# Fitting a minibinder to the RNA polymerase omega subunit

This site on the omega subunit of DNA-directed RNA polymerase from Bacillota posed a mixed chemical problem. Its largely helical surface placed apolar side chains beside small hydroxyl groups, lysines and arginines. A binder had to shield the greasy parts from water while leaving the charges solvated or suitably paired.

Target sequence: MSNSMINPSIVNLLEKVDDRYSLVTITSKRSRQLIDGAKPLVDIDSTKPVTVAINEIHEGKITYKTVKEGIK

Starting binder sequence: SGNILKINIKAIVNKDDYEELKDIKKLLKKFYRKIKKEYKKSKSEDDKDFLNLLIIFVSLLRAIIDEYEKRNKGGEDEVEIDIDVEIELV

Co-folded model of the target and the binder:
């Protein structure tokens, strides 16, 4: 179970993903949704929206379909 | 040095994407400024990691935006981007 703000590190994650553009854009859009009051889908010690969003993606809680349909 | 990240980023960007990327970059730069201030006080590893995340994202978005602007000479709505970016981390 991940307790860090980012696990794996953002550098390590960027080296592994095929679509870095999508990672950046999806994370950023989810961050906006969290700022606007959306419920976090992970239980981590961070209140920083971008950190929460990246962990949601890393844990498989967020996909393109989820972002497209609007996360509540 | 170990503080330089060299990374390739590929994207297909149309006009609507370009406008959205500019808005996203503005949002992330606000976070960057806030976290940089917090990191200067705390010096914590968590704040450093978050600052580096924001540095990377802002740098990648800036590179894509700049490349789109450079290569979009009218007529075409869509630009294929394949660029190498050097990013200095904290």
């Amino acid at each position: 179970m991940s307790n860090s703000m980012i696990n794996p590190s953002i550098v390590n994650l960027l080296e592994k993903v095929d679509d870095r553009y999508s990672l950046v854009t999806i994370t950023s859009k989810r961050s906006r949704q969290l700022i606007d009051g959306a419920k976090p889908l992970v239980d981590i010690d961070s209140t920083k929206p971008v950190t929460v969003a990246i962990n949601e993606i890393h844990e498989g809680k967020i996909t393109y379909k989820t972002v497209k349909e609007g996360i509540k | 040095s170990g503080n330089i990240l060299k990374i390739n980023i590929k994207a297909i960007v149309n006009k609507d994407d370009y406008e959205e990327l500019k808005d996203i970059k503005k949002l992330l730069k606000k976070f960057y400024r806030k976290i940089k201030k917090e990191y200067k006080k705390s010096k914590s590893e968590d704040d450093k990691d978050f600052l580096n995340l924001l540095i990377i994202f802002v740098s990648l978005l800036r590179a894509i935006i700049d490349e789109y602007e450079k290569r979009n000479k009218g007529g075409e709505d869509e630009v294929e981007i394949d660029i190498d970016v050097e990013i200095e981390l904290v």

The 90-residue minibinder met the target with a strand and two helices. The strand ran past target V11, L14, R20 and Y21. The first helix faced target K29, R32 and I35, and the second reached target I10, V24, K48 and V50.

All structures and outcomes here reflect how a predictive model saw the interface, and none was measured in a laboratory. Each variant was made from, and compared with, the best design so far, called the reference.

## The end of the strand and the apolar patch

The first replacement, N14->P, changed a residue at the end of the binder's strand that had no consistent contact with the target. It was predicted to stabilize the complex greatly, and this variant became the reference.

The proline only grazed target Y21, but binder V13 now lay against that ring, while binder D17 formed a hydrogen bond to it and a salt bridge with target K29. Binder F50 lost contact with target V50, as did binder L61 with target V24. Proline restricts the backbone, so it may have helped by holding its neighbors in a useful position.

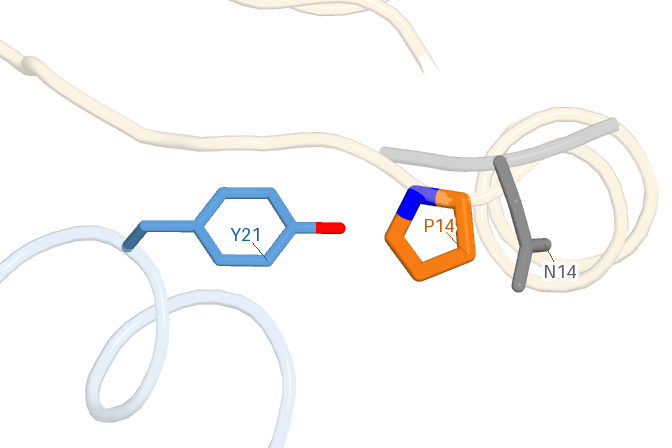
N14->P near target Y21, with the old binder laid onto the new pose, the old side chain in gray, the new one in orange and the target residue in blue. Here and below, any dashes link polar atoms that lie close in one sampled model; the text follows the consensus of the predictions, so the two can differ.

In the binder's second helix, L53->W enlarged a leucine that rested against target I6, I10, V50 and I54. The replacement was expected to hurt and was dropped. Tryptophan reached the same residues, and binder D49 gained contact with target S4. The contacts did not explain the loss, although a broad, rigid ring may have fitted this patch less comfortably.

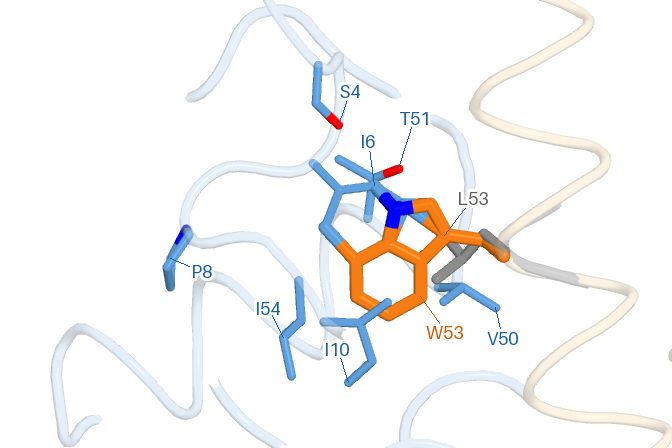
L53->W among target residues including S4, I6, I10, V50 and I54.

Back on the strand, V13->A trimmed the valine lying against target Y21. This was predicted to be severely damaging, so valine stayed. The variant could not be placed reliably on the target, leaving no new contacts to interpret. Valine's branched side chain probably covered the tyrosine in a way that a lone methyl group could not.

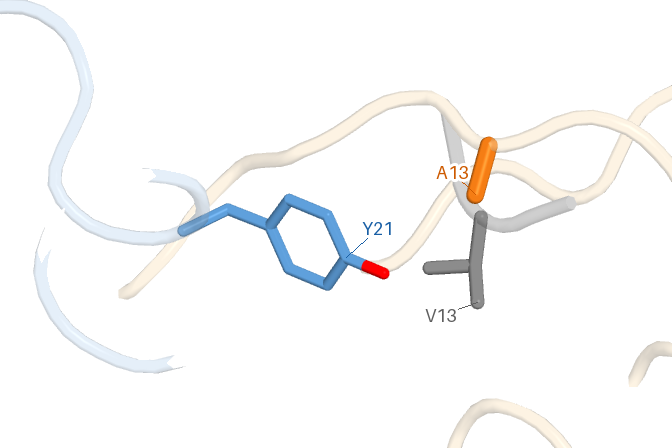
V13->A beside target Y21, with the variant laid onto the earlier design's pose.

Binder F57 spanned target I10, V24, T27 and V50, and F57->V exchanged its ring for a short branched group. The change was predicted to destabilize the complex greatly and was not kept. No dependable bound arrangement emerged. Valine is also apolar, so the likely problem was reach: it was too small to bridge these target residues.

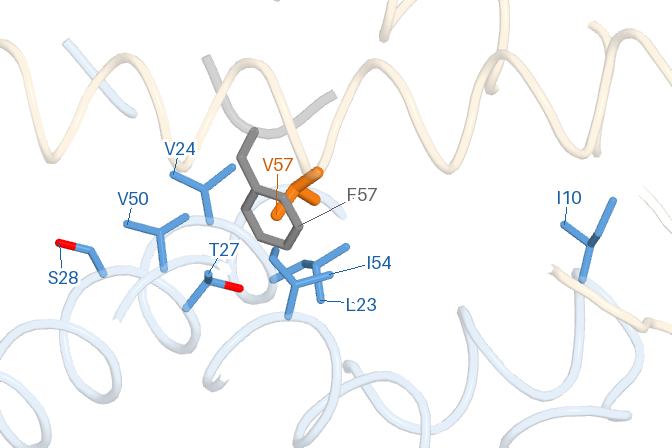
F57->V with surrounding target residues, including I10, V24, T27 and V50.

## The helices opposite target S28 and R32

I24->R put a positive charge in the binder's first helix, where isoleucine had nestled against target S28, K29 and R32. It was expected to hurt badly, and the reference stood.

Arginine kept contact with target S28 and K29 and donated a hydrogen bond to the backbone of target T25, but its charge sat close to that of K29. That lysine lost its salt bridge with binder D17 and its packing with binder E20, while the contacts of binder L60 and L61 shifted. Repulsion probably outweighed the new hydrogen bond. Isoleucine, by contrast, could lie along the carbon chains of basic residues without adding charge.

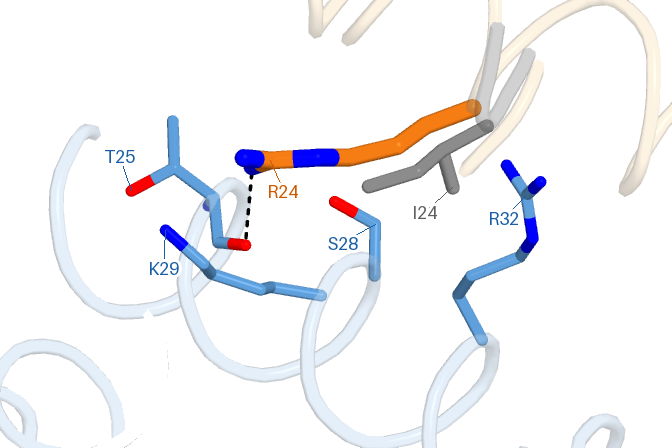
I24->R facing target T25, S28, K29 and R32.

One position earlier, D23->N neutralized a binder aspartate that only brushed target R32. The replacement was predicted to be damaging and was set aside. Asparagine made no lasting contact with the target. Because the two side chains are similar in size, the result suggested that the negative charge mattered, perhaps by attracting the arginine from a distance.

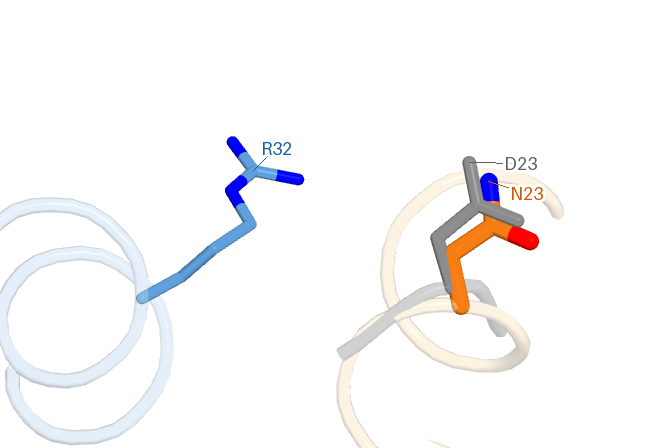
D23->N near target R32.

L61->F introduced a ring where a leucine of the binder's second helix touched target S28. This variant was predicted to destabilize the complex strongly, and leucine was retained. Phenylalanine contacted target V24 as well as S28, but binder L21 lost its contact with target T25. The extra bulk may have wedged nearby surfaces apart.

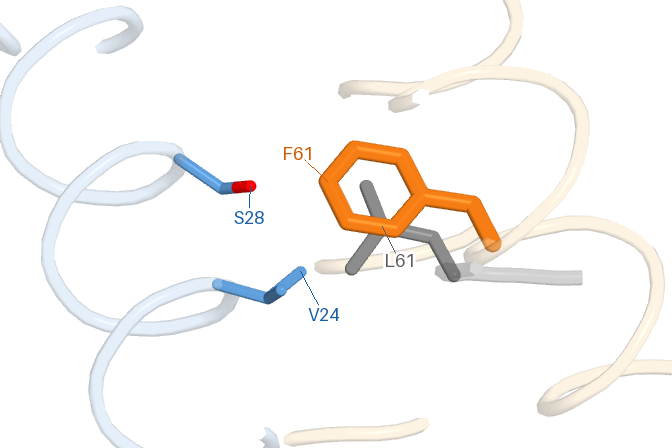
L61->F against target V24 and S28.

## The periphery and the second helix

The binder's own I35, in the first helix, had no regular partner on the target, and I35->Q made it polar. The change was predicted to be advantageous and joined P14 in the reference. Glutamine made no persistent target contact either. Elsewhere, binder D17 settled against target Y21, and binder L53 gained target T51 while losing target I6. An indirect adjustment of the helices was possible, but the contacts gave no clear cause.

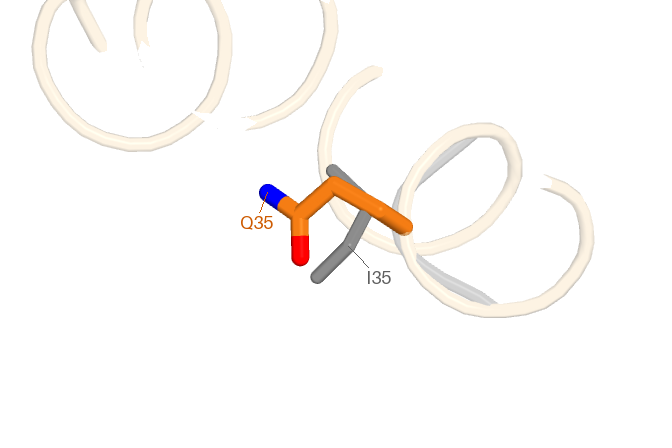
I35->Q on the binder, with no target residue close enough to be drawn.

E45->D shortened an acidic side chain in the binder's second helix that had not consistently reached the target. It was predicted to be tolerated, without benefit, and was not carried forward. Aspartate also found no regular partner, and binder D17 no longer nestled against target Y21. Keeping the same charge outside the interface probably left little for the target to sense.

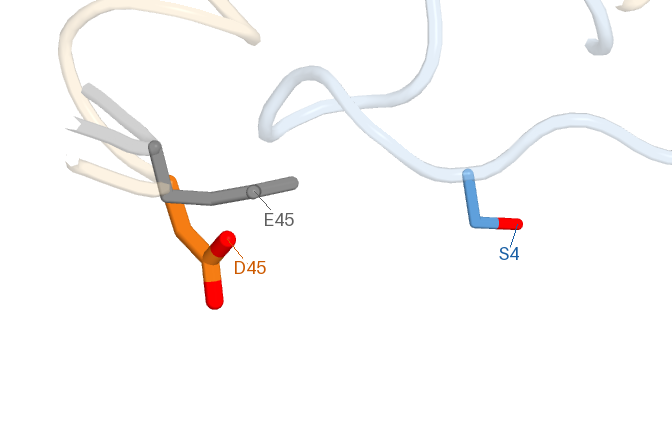
E45->D with target S4.

With L61->K, the binder leucine beside target S28 became a long, charged residue. The replacement was predicted to be highly damaging and was discarded. No trustworthy placement of the binder was obtained. Burying a charge near target V24 and S28 would plausibly be costly. Together with the phenylalanine variant, this suggested a need for both apolar character and a leucine-like shape.

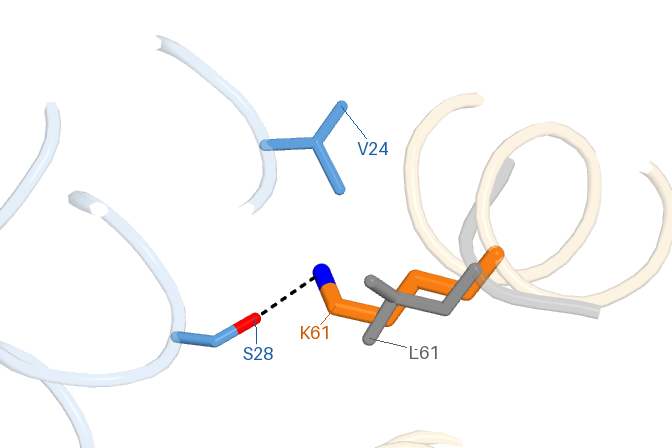
L61->K beside target V24 and S28.

Binder F50 leaned on K48 in a target loop, and F50->Y added a hydroxyl group to its ring. This was expected to help, and the variant became the reference, retaining P14 and Q35.

Tyrosine stayed against target K48, also touched target V50, and formed a hydrogen bond to that valine's backbone. Packing was lost between binder D17 and target Y21 and between binder L53 and target T51. The gain probably came from a ring that could both cover apolar surface and meet a polar backbone group.

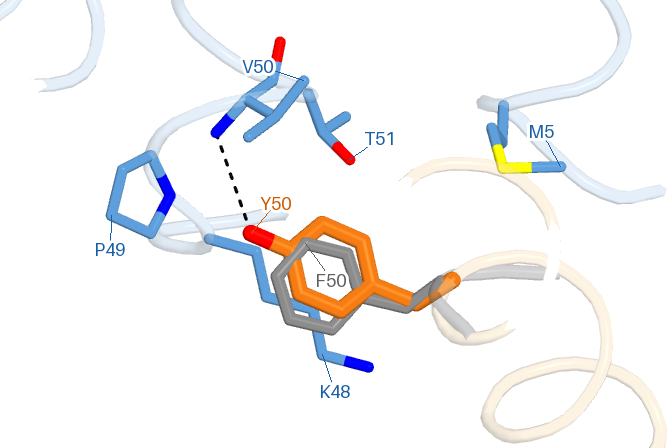
F50->Y near target M5, K48, P49, V50 and T51.

L53->M put a flexible, unbranched side chain where the binder leucine now touched target I10, V50 and I54. It was expected neither to help nor to hurt, so leucine remained. Methionine kept target V50 and I54 and traded I10 for I6. Given the tryptophan result, this patch seemed to accept different apolar shapes as long as their size was moderate.

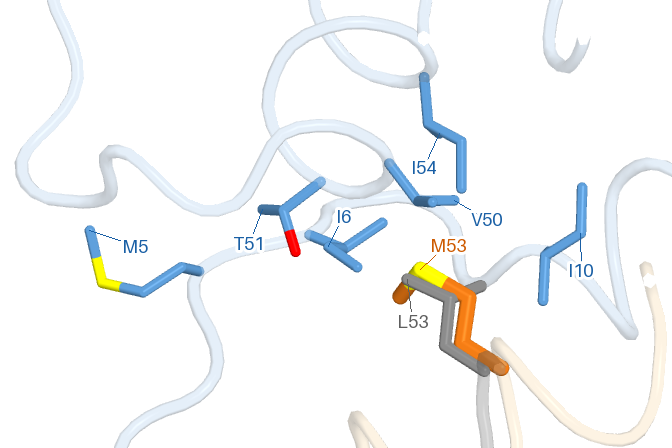
L53->M among target residues including I6, I10, V50 and I54.

F57->Y added a hydroxyl to the binder ring seated on target I10, V24, T27 and V50. The replacement was predicted to leave stability about the same and was not adopted. Tyrosine preserved those contacts, reached target I54 and formed a hydrogen bond to target T27, while binder I9 met target R20. The new bond may only have repaid the cost of taking the hydroxyl out of water. Unlike valine, both aromatic residues apparently filled the space.

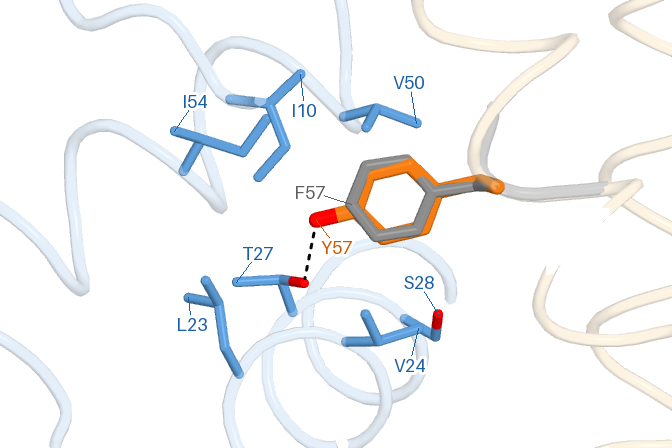
F57->Y with target residues including I10, V24, T27, V50 and I54.

## The strand and the edges of the site

On the binder's strand, I7->Y enlarged a residue that lay against target L14. The larger side chain was predicted to be tolerated but no better, and the reference was unchanged. Tyrosine touched target R20 as well as L14, and binder L61 regained target V24. This position probably had spare room that brought little reward when filled.

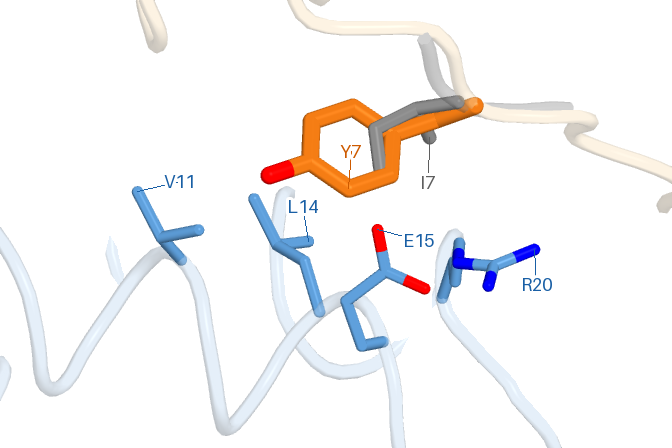
I7->Y alongside target V11, L14, E15 and R20.

F31->L removed a ring from the binder's first helix where it met target I35. It was predicted neither to stabilize nor to destabilize the complex appreciably, and phenylalanine was kept. Leucine merely skimmed target I35 and P49. Binder L27 also lost target I35, and binder Y50 lost its hydrogen bond to the target backbone. This edge appeared forgiving, and the result cautioned against crediting that bond alone for the benefit of Y50.

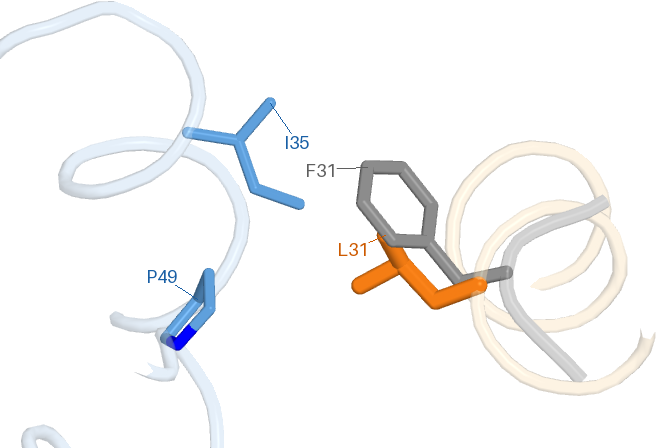
F31->L near target I35 and P49.

D49->N removed a charge from the binder's second helix at a position with no sustained target contact. It was expected to make little difference and was left out. Asparagine came only lightly against target S4. Unlike binder D23, this aspartate had shown no contact with a basic target residue, which may explain why its charge was dispensable.

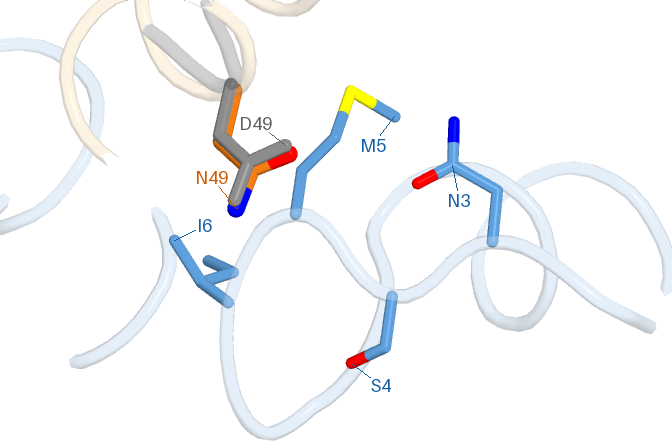
D49->N beside target N3, S4, M5 and I6.

## The interface as a whole

The best design combined N14->P, I35->Q and F50->Y. Together these replacements were predicted to stabilize the complex greatly relative to the start, and the interface was modelled with confidence.

Final binder sequence: SGNILKINIKAIVPKDDYEELKDIKKLLKKFYRKQKKEYKKSKSEDDKDYLNLLIIFVSLLRAIIDEYEKRNKGGEDEVEIDIDVEIELV

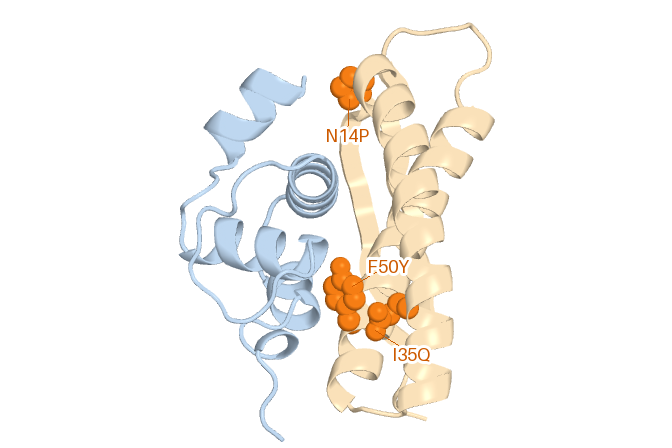
The whole final complex, with the target in pale blue, the binder in pale orange and the side chains that differ from the start as orange spheres.

The predictions favored a closely fitted apolar center on the binder: an aromatic ring at 57, leucine or methionine at 53, leucine at 61 and isoleucine at 24. Around target Y21, they favored binder V13 followed by proline, with binder D17 linking that tyrosine to target K29. They also preferred tyrosine at binder position 50 beside target K48 and V50, an acidic residue at binder position 23 near target R32, and glutamine over isoleucine at binder position 35, outside the contact surface.

The changes to avoid, by these predictions, were shrinking binder residue 13 or 57, placing bulky rings at 53 or 61, introducing positive charge at 24 or 61, and neutralizing 23. An added contact or hydrogen bond was no assurance of better predicted binding, which seemed to depend more on matching size and charge to each part of the target.